Substitutions in a minibinder against a putative metal-dependent hydrolase from Desulfosporosinus

Target sequence: MDKIRYPIGQFNMSEDVGVEEIKDLITQIENLPHKLANSVGDLSIEQLDSSYREGGWTIRQVVHHIADTYINLHIRIRLAITEDKPTIKLFNQELWAELPDAQTLPVGISLNLIESLNIRLVTLIKSLSHSELNRQFRHPEAGDLNLKKAIGLYAWHGNHHLAHILNFRKSIGL

Starting binder: QEGLTLSQRLRRAFRDALNAFLADPDEGSAEELRRIARAFDEKVDLSDDNVFVAAAMFDKLTPEQRERVMRVLREAAAQ

Predicted structure:
């Protein structure tokens, strides 16, 4: 049983999530759009609409989901910098993945969106002082998180889904 | 009021099973924790909220507690 996707325990198998140096996190964010584009650029429509795991999202949905998560990061960073520990809104990403755009749009739309978002994110993150990286937002279920931790978790999450796509490629001989 | 998603229900069930195991670690509580972890792994795609909730649960653990919990979770993954 391959445990590339997981719930909770395998997330913490990497003791370094959220404690990496900010410059390493910036590099991961900068590199993700290109790596993601390369991982799906040669997939057929049928392959894009195949699930990365039994009963899971299609490759297409995973790509659009990654874009959604980076939109959330974009907003959450700005809220934490401009407000005093704001509560961010919880949203249902399972239902978002079922919306028509997530199910049908070409992956190129979200690949371009991620690239543009990450240019803006990197520019902003590079400008943040140590004090600003320690500012927090409140997640309704997870509690208070500082920005450096949040950035680390989003970088990890994006790379984790990239790994799902790479494993899918291997499973079909690519 | 809206109902909870499957993911929200499983996150809550996992939190409850985790807390029960930490309060009274025995084979019964360990097996319940394994059962919920397998259900979560099989039925839910990984969202950013799942990642944040998982990180928060594990950040509160002492190193000793984390080692005990991770041992149980590795057993669940090995099946």

All structures and binding effects here were computed, and none was measured experimentally.

Trial 1. Carrying lysine in place of Arg15, valine in place of Ala37 and leucine in place of Val53, the binder was predicted to bind worse than the incumbent, the starting design. Leu53, in helix 3, lay against target Glu141 as valine had, and the other new residues only grazed the target. Binder Leu46 lost its packing on target His157, but no single substitution could be blamed.

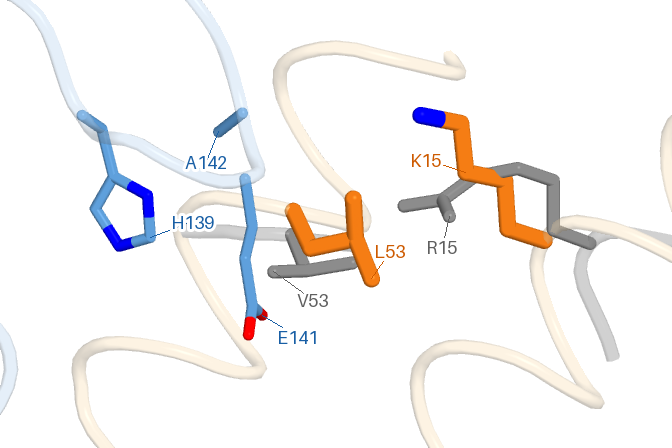
Leucine in place of Val53 and lysine in place of Arg15 near target His139, Glu141 and Ala142, with old side chains gray, new ones orange and target residues blue. Throughout, dashed lines are the polar contacts of just the one model drawn; the text goes by what most predictions agree on, which may be fewer bonds.

Trial 2. With phenylalanine in place of Lys43, asparagine in place of Phe52 and leucine in place of Ala77, predicted binding worsened sharply, and no reliable pose emerged. Phe52, in helix 3, had nestled among target His139, Leu145, Ala150, Leu153 and Tyr154, whereas the other positions had hardly made contact. A small polar amide in that largely nonpolar pocket was a plausible cause, though it was never tested alone.

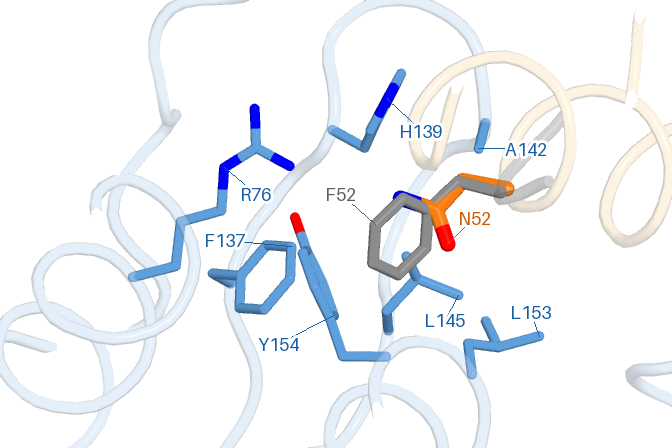
Asparagine in place of Phe52, with target His139, Leu145, Leu153 and Tyr154.

Trial 3. After arginine was put in place of Val53, the binder showed a loss in predicted affinity. Valine had rested against target Glu141, so a positive charge might have seemed attractive, but the variant could not be placed with confidence. The site may have favored compactness over charge pairing.

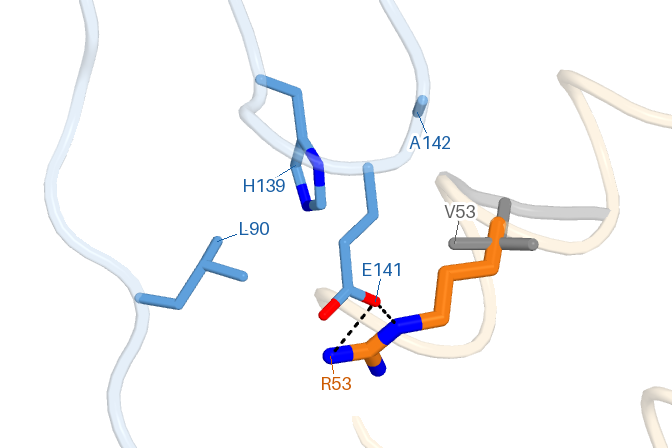
Arginine in place of Val53, with target Leu90, His139, Glu141 and Ala142.

Trial 4. In the presence of isoleucine in place of Asp45, modelled binding appeared diminished. This aspartate, in the loop between helices 2 and 3, had hydrogen-bonded to target Tyr52 and Trp57 and formed a salt bridge with target Arg53. Isoleucine still packed on the aromatic rings, but its hydrocarbon side chain could make none of those polar bonds. New interactions from binder Ser47 and Asp48 apparently did not compensate.

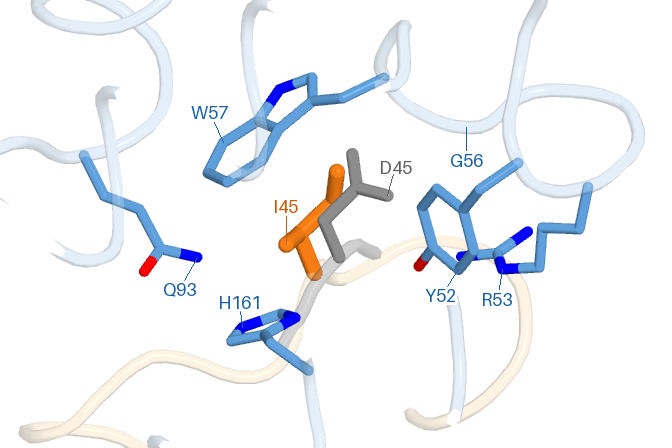
Isoleucine in place of Asp45, with target Tyr52, Arg53, Trp57 and His161.

Trial 5. Next to the incumbent, the variant with leucine in place of Ser7, arginine in place of Asp41 and glutamine in place of Phe58 was predicted to bind far worse. Ser7, in helix 1, had hydrogen-bonded to target Glu94, which a leucine side chain cannot do. Asp41 had leaned on target Pro7, and Phe58 had no lasting contact. Without a dependable pose, the cause stayed unresolved.

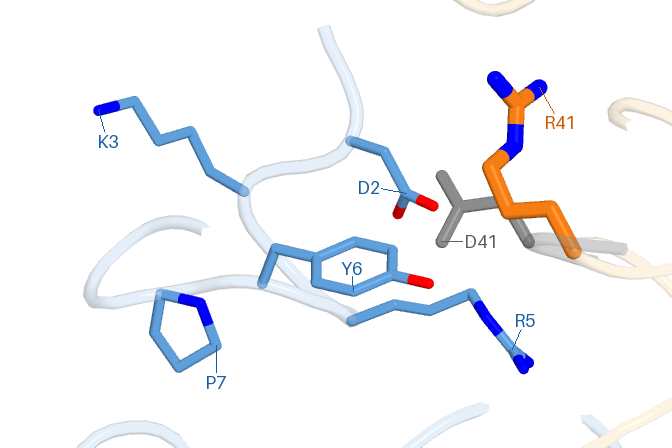
Arginine in place of Asp41, with target Asp2, Lys3, Arg5 and Pro7.

Trial 6. Carrying isoleucine in place of Phe52, the binder was predicted to bind better, and it became the incumbent. Isoleucine kept the packing on target His139, Leu145 and Tyr154 but no longer reached Ala150 or Leu153. A few neighboring contacts also disappeared, so added contact did not explain the gain. Perhaps a smaller, still hydrophobic side chain fitted the pocket more comfortably.

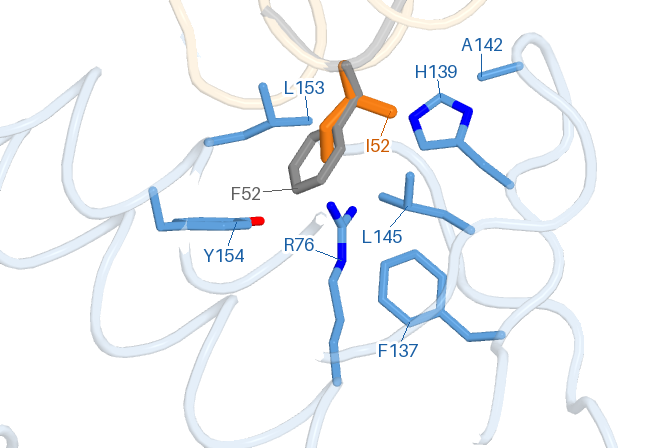
Isoleucine in place of Phe52, with target His139, Leu145, Leu153 and Tyr154.

Trial 7. With glutamine in place of Arg11, phenylalanine in place of Lys43 and glutamate in place of Ala77, computed binding worsened greatly. Arg11 had formed a salt bridge with target Glu141, Lys43 had a backbone hydrogen bond to target Arg53, and Ala77 had brushed target Ile4. No credible pose remained. Phe43 had also featured in trial 2, which made it a suspect without establishing its role.

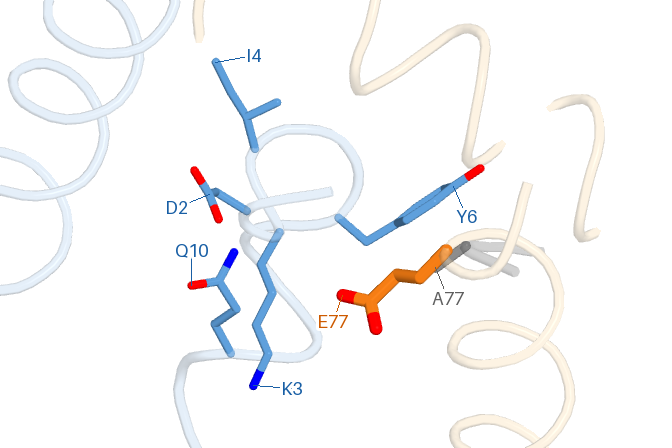
Glutamate in place of Ala77, with target Asp2, Lys3, Ile4 and Gln10.

Trial 8. After tyrosine was put in place of Leu46, predicted affinity was about level with the incumbent, which was retained. This loop residue traded packing on target Trp156 for Gln10, while keeping His160. Its backbone hydrogen bonds to target His65, His157 and His161 survived, suggesting that the main chain mattered more here than the choice between these side chains.

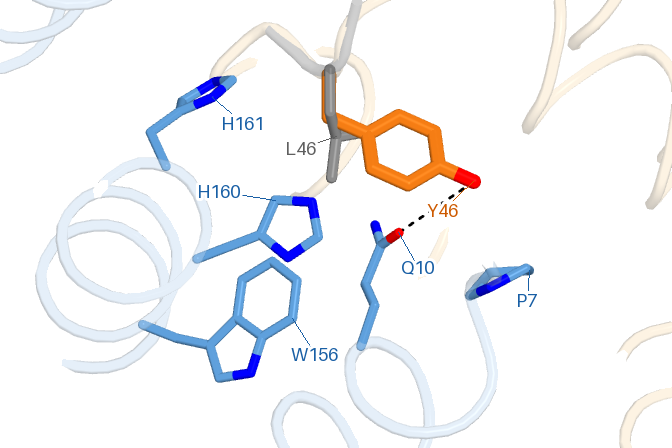
Tyrosine in place of Leu46, with target Gln10, Trp156, His160 and His161.

Trial 9. In the presence of glutamate in place of Ala13, lysine in place of Arg66 and glycine in place of Ala77, predicted binding appeared enhanced, and all were carried forward. Glu13 stayed off the target, while Lys66 and Gly77, in helix 4, only skimmed it. Elsewhere, binder Phe40, Asp49 and Val51 gained packing on target Gln10, His139 and Met13, respectively. The benefit may have been indirect, and no substitution could be singled out.

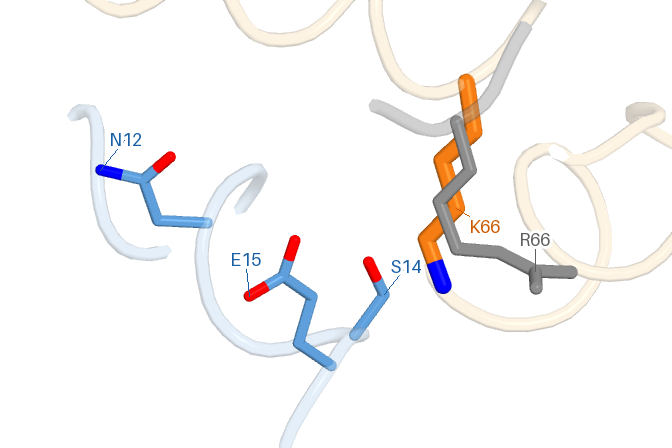
Lysine in place of Arg66, with target Asn12, Ser14 and Glu15.

Trial 10. Next to the incumbent, the variant with alanine in place of Phe14, proline in place of Asp45 and phenylalanine in place of Lys66 was predicted to bind much worse. Ala14 lost the packing on target Phe11, and Phe66 made no stable contact. Pro45 touched target Trp57 and Glu94 but lacked the aspartate's hydrogen bonds and salt bridge. That echoed trial 4, although the other substitutions could have contributed.

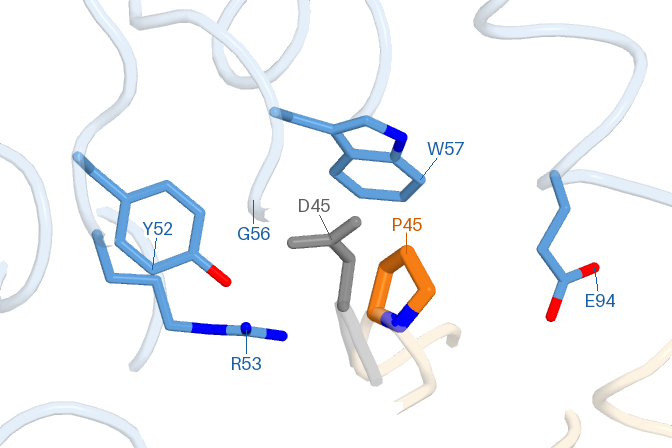
Proline in place of Asp45, with target Tyr52, Arg53, Trp57 and Glu94.

Trial 11. Carrying glutamine in place of Glu42, isoleucine in place of Ala56 and phenylalanine in place of Leu73, the binder was expected to bind worse. Gln42 kept its backbone bond to target Arg53. Ile56 extended beyond target Ala142 to Gly143 and Leu145, and Phe73 reached target Ile8 as well as Phe11. However, the packing gained in trial 9 vanished, so the extra bulk may have disturbed the fit elsewhere.

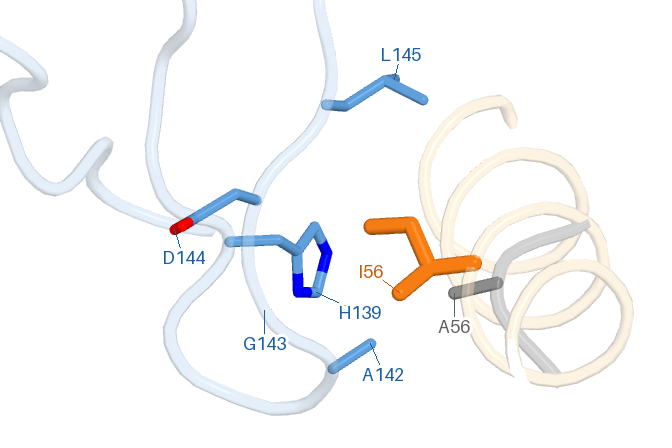
Isoleucine in place of Ala56, with target Ala142, Gly143 and Leu145.

Trial 12. With glutamate in place of Arg34, modelled binding worsened markedly. Neither side chain at this helix 2 position held a contact with the target, yet the pose moved, and binder Phe14, Phe40 and Leu46 lost packing on target Phe11 or Gln10. The charge reversal may have upset the binder's own helices or its overall electrostatics.

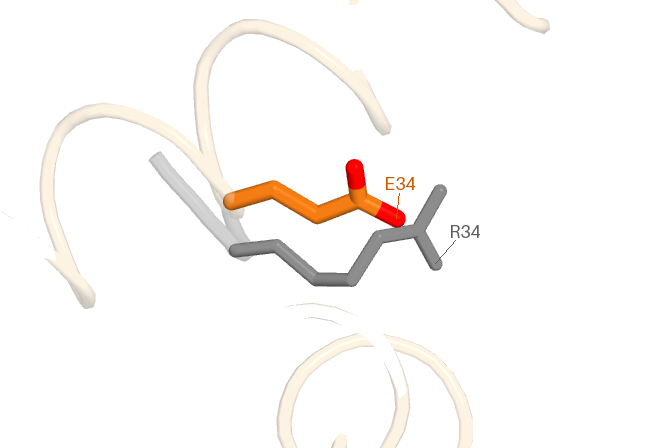
Glutamate in place of Arg34, with no target residue close enough to draw.

Trial 13. After leucine was put in place of Arg11, the binder showed a gain in predicted affinity and became the incumbent. Leu11, in helix 1, had no persistent target contact, and the salt bridges from binder Arg11 and Arg15 to target Glu141 both went. The binder settled differently, with Phe14 on target Ile4 and Phe40 on target Lys3 and Ile4. This new seating against the target's N-terminus probably outweighed the lost charge pairs.

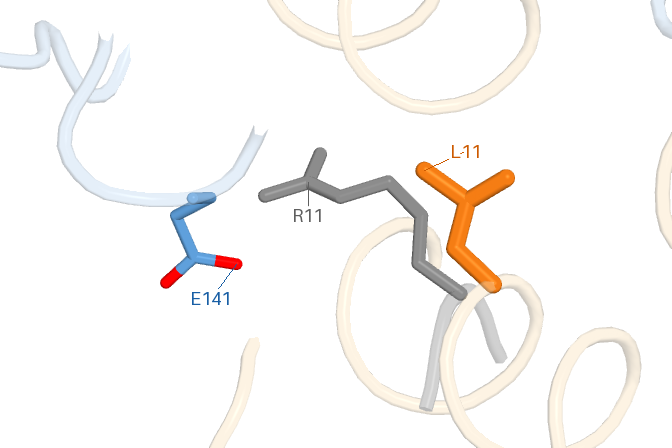
Leucine in place of Arg11, with target Glu141.

Trial 14. In the presence of glutamate in place of Gly77, computed binding appeared essentially unaffected, and glycine stayed. Where glycine had made only glancing contact, glutamate packed on target Met1 and formed a salt bridge with target Arg5. It also approached the negatively charged target Asp2, so attraction and repulsion may have cancelled.

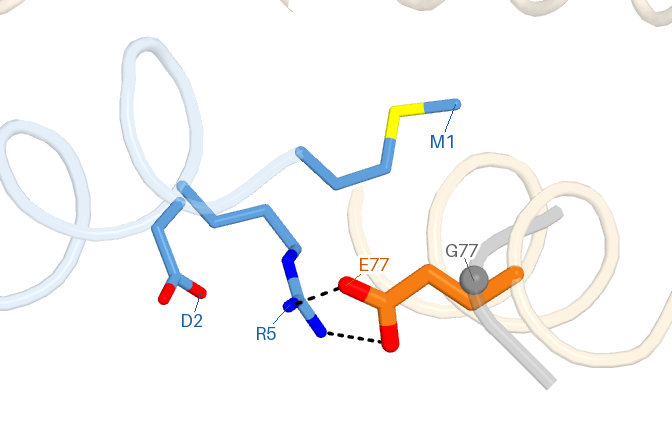
Glutamate in place of Gly77, with target Met1, Asp2 and Arg5.

Trial 15. Next to the incumbent, the variant with glutamate in place of Arg38, arginine in place of Val53 and leucine in place of Phe58 was predicted to bind far worse. Binder Arg53 did form a salt bridge with target Glu141, but Leu58 kept only target Ile8, losing Ile4, and Glu38 lost a faint contact with target Met1. The pose shifted, undoing contacts of binder Thr5, Phe14 and Phe40. Any of the substitutions could have been responsible.

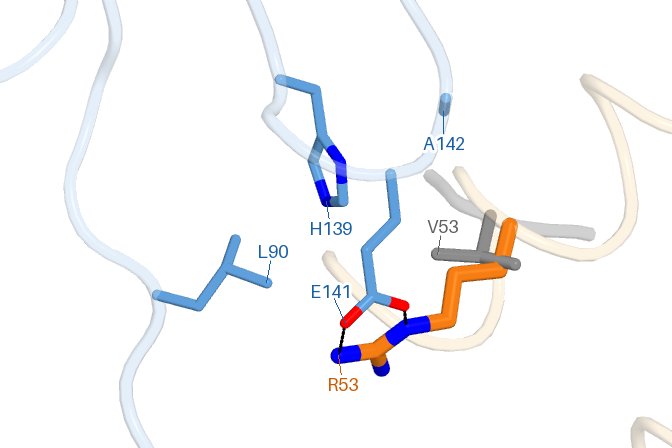
Arginine in place of Val53, with target His139, Glu141 and Ala142.

Trial 16. Carrying arginine in place of Lys66, the binder was predicted to bind much like the incumbent, so lysine was kept. Arginine preserved the packing on target Ile8 but not the hydrogen bond to target Asn12, and binder Asp59 came off target Phe11. Those contacts seemed dispensable, with either long, basic side chain serving.

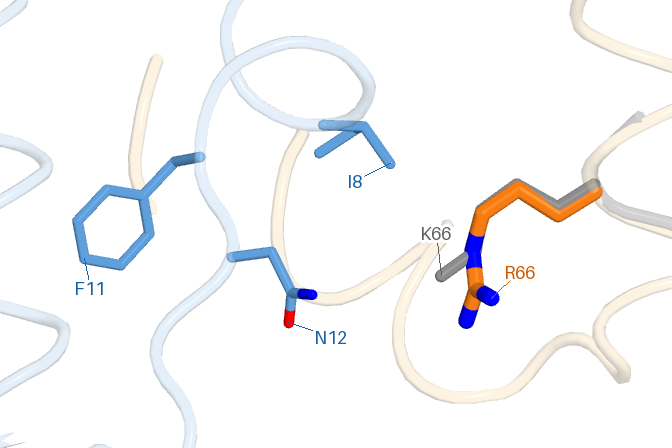
Arginine in place of Lys66, with target Ile8, Phe11 and Asn12.

Trial 17. With glutamate in place of Arg34, serine in place of Asp45 and glutamate in place of Gly77, predicted binding worsened steeply. Ser45 kept hydrogen bonds to target Tyr52 and the Trp57 backbone but lost the salt bridge to target Arg53. Glu77 lay near target Asp2 and touched Arg5 without a salt bridge. Glu34 again stayed off the target, but given trial 12, it might have explained much of the drop.

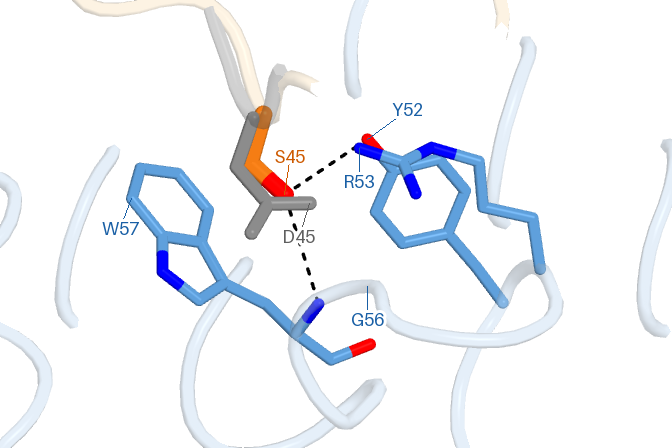
Serine in place of Asp45, with target Tyr52, Arg53, Gly56 and Trp57.

The best design came from trial 13 and was predicted to bind far better than the start. It carried Leu11, Glu13, Ile52, Lys66 and Gly77, and its modelled interface was confident.

Final binder: QEGLTLSQRLLREFRDALNAFLADPDEGSAEELRRIARAFDEKVDLSDDNVIVAAAMFDKLTPEQKERVMRVLREAGAQ

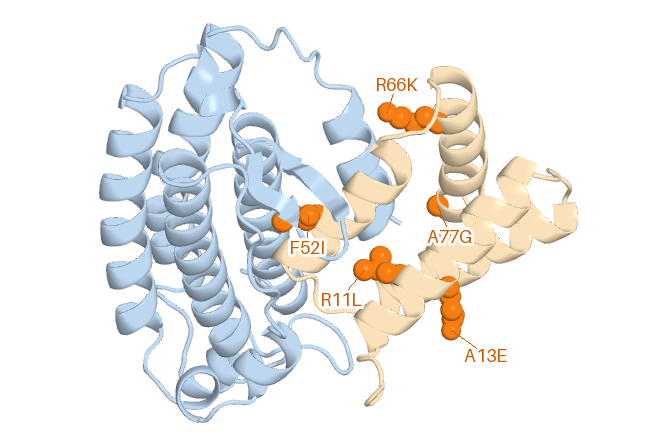
The final complex, with the target pale blue, the binder pale orange and side chains that differ from the start as orange spheres.

The predictions favored an interface centered on the binder's loop at positions 45 to 47 and the start of helix 3. Position 45 preferred aspartate, pairing with target Arg53 and hydrogen-bonding to Tyr52 and Trp57. Position 46 accepted leucine or tyrosine, with its backbone bonded to the target's histidines. Position 52 preferred a hydrophobic side chain, isoleucine over phenylalanine, against target His139, Leu145 and Tyr154. Binder Asp48, Asp49 and Val51 were never varied, but respectively supplied hydrogen bonds to target Asn72, Gln93 and Tyr154, a salt bridge to Arg76, and packing on Leu153 and Trp156.

At the periphery, the predictions favored leucine over arginine at binder position 11, in a pose where Phe14, Phe40 and Phe58 met target Ile4. Position 66 tolerated lysine or arginine, and position 77 glycine or glutamate. Substitutions to avoid, on these computations, were isoleucine at 45, arginine at 53 and glutamate at 34, each unfavorable on its own. Salt bridges to target Glu141 were no guide to better predicted binding.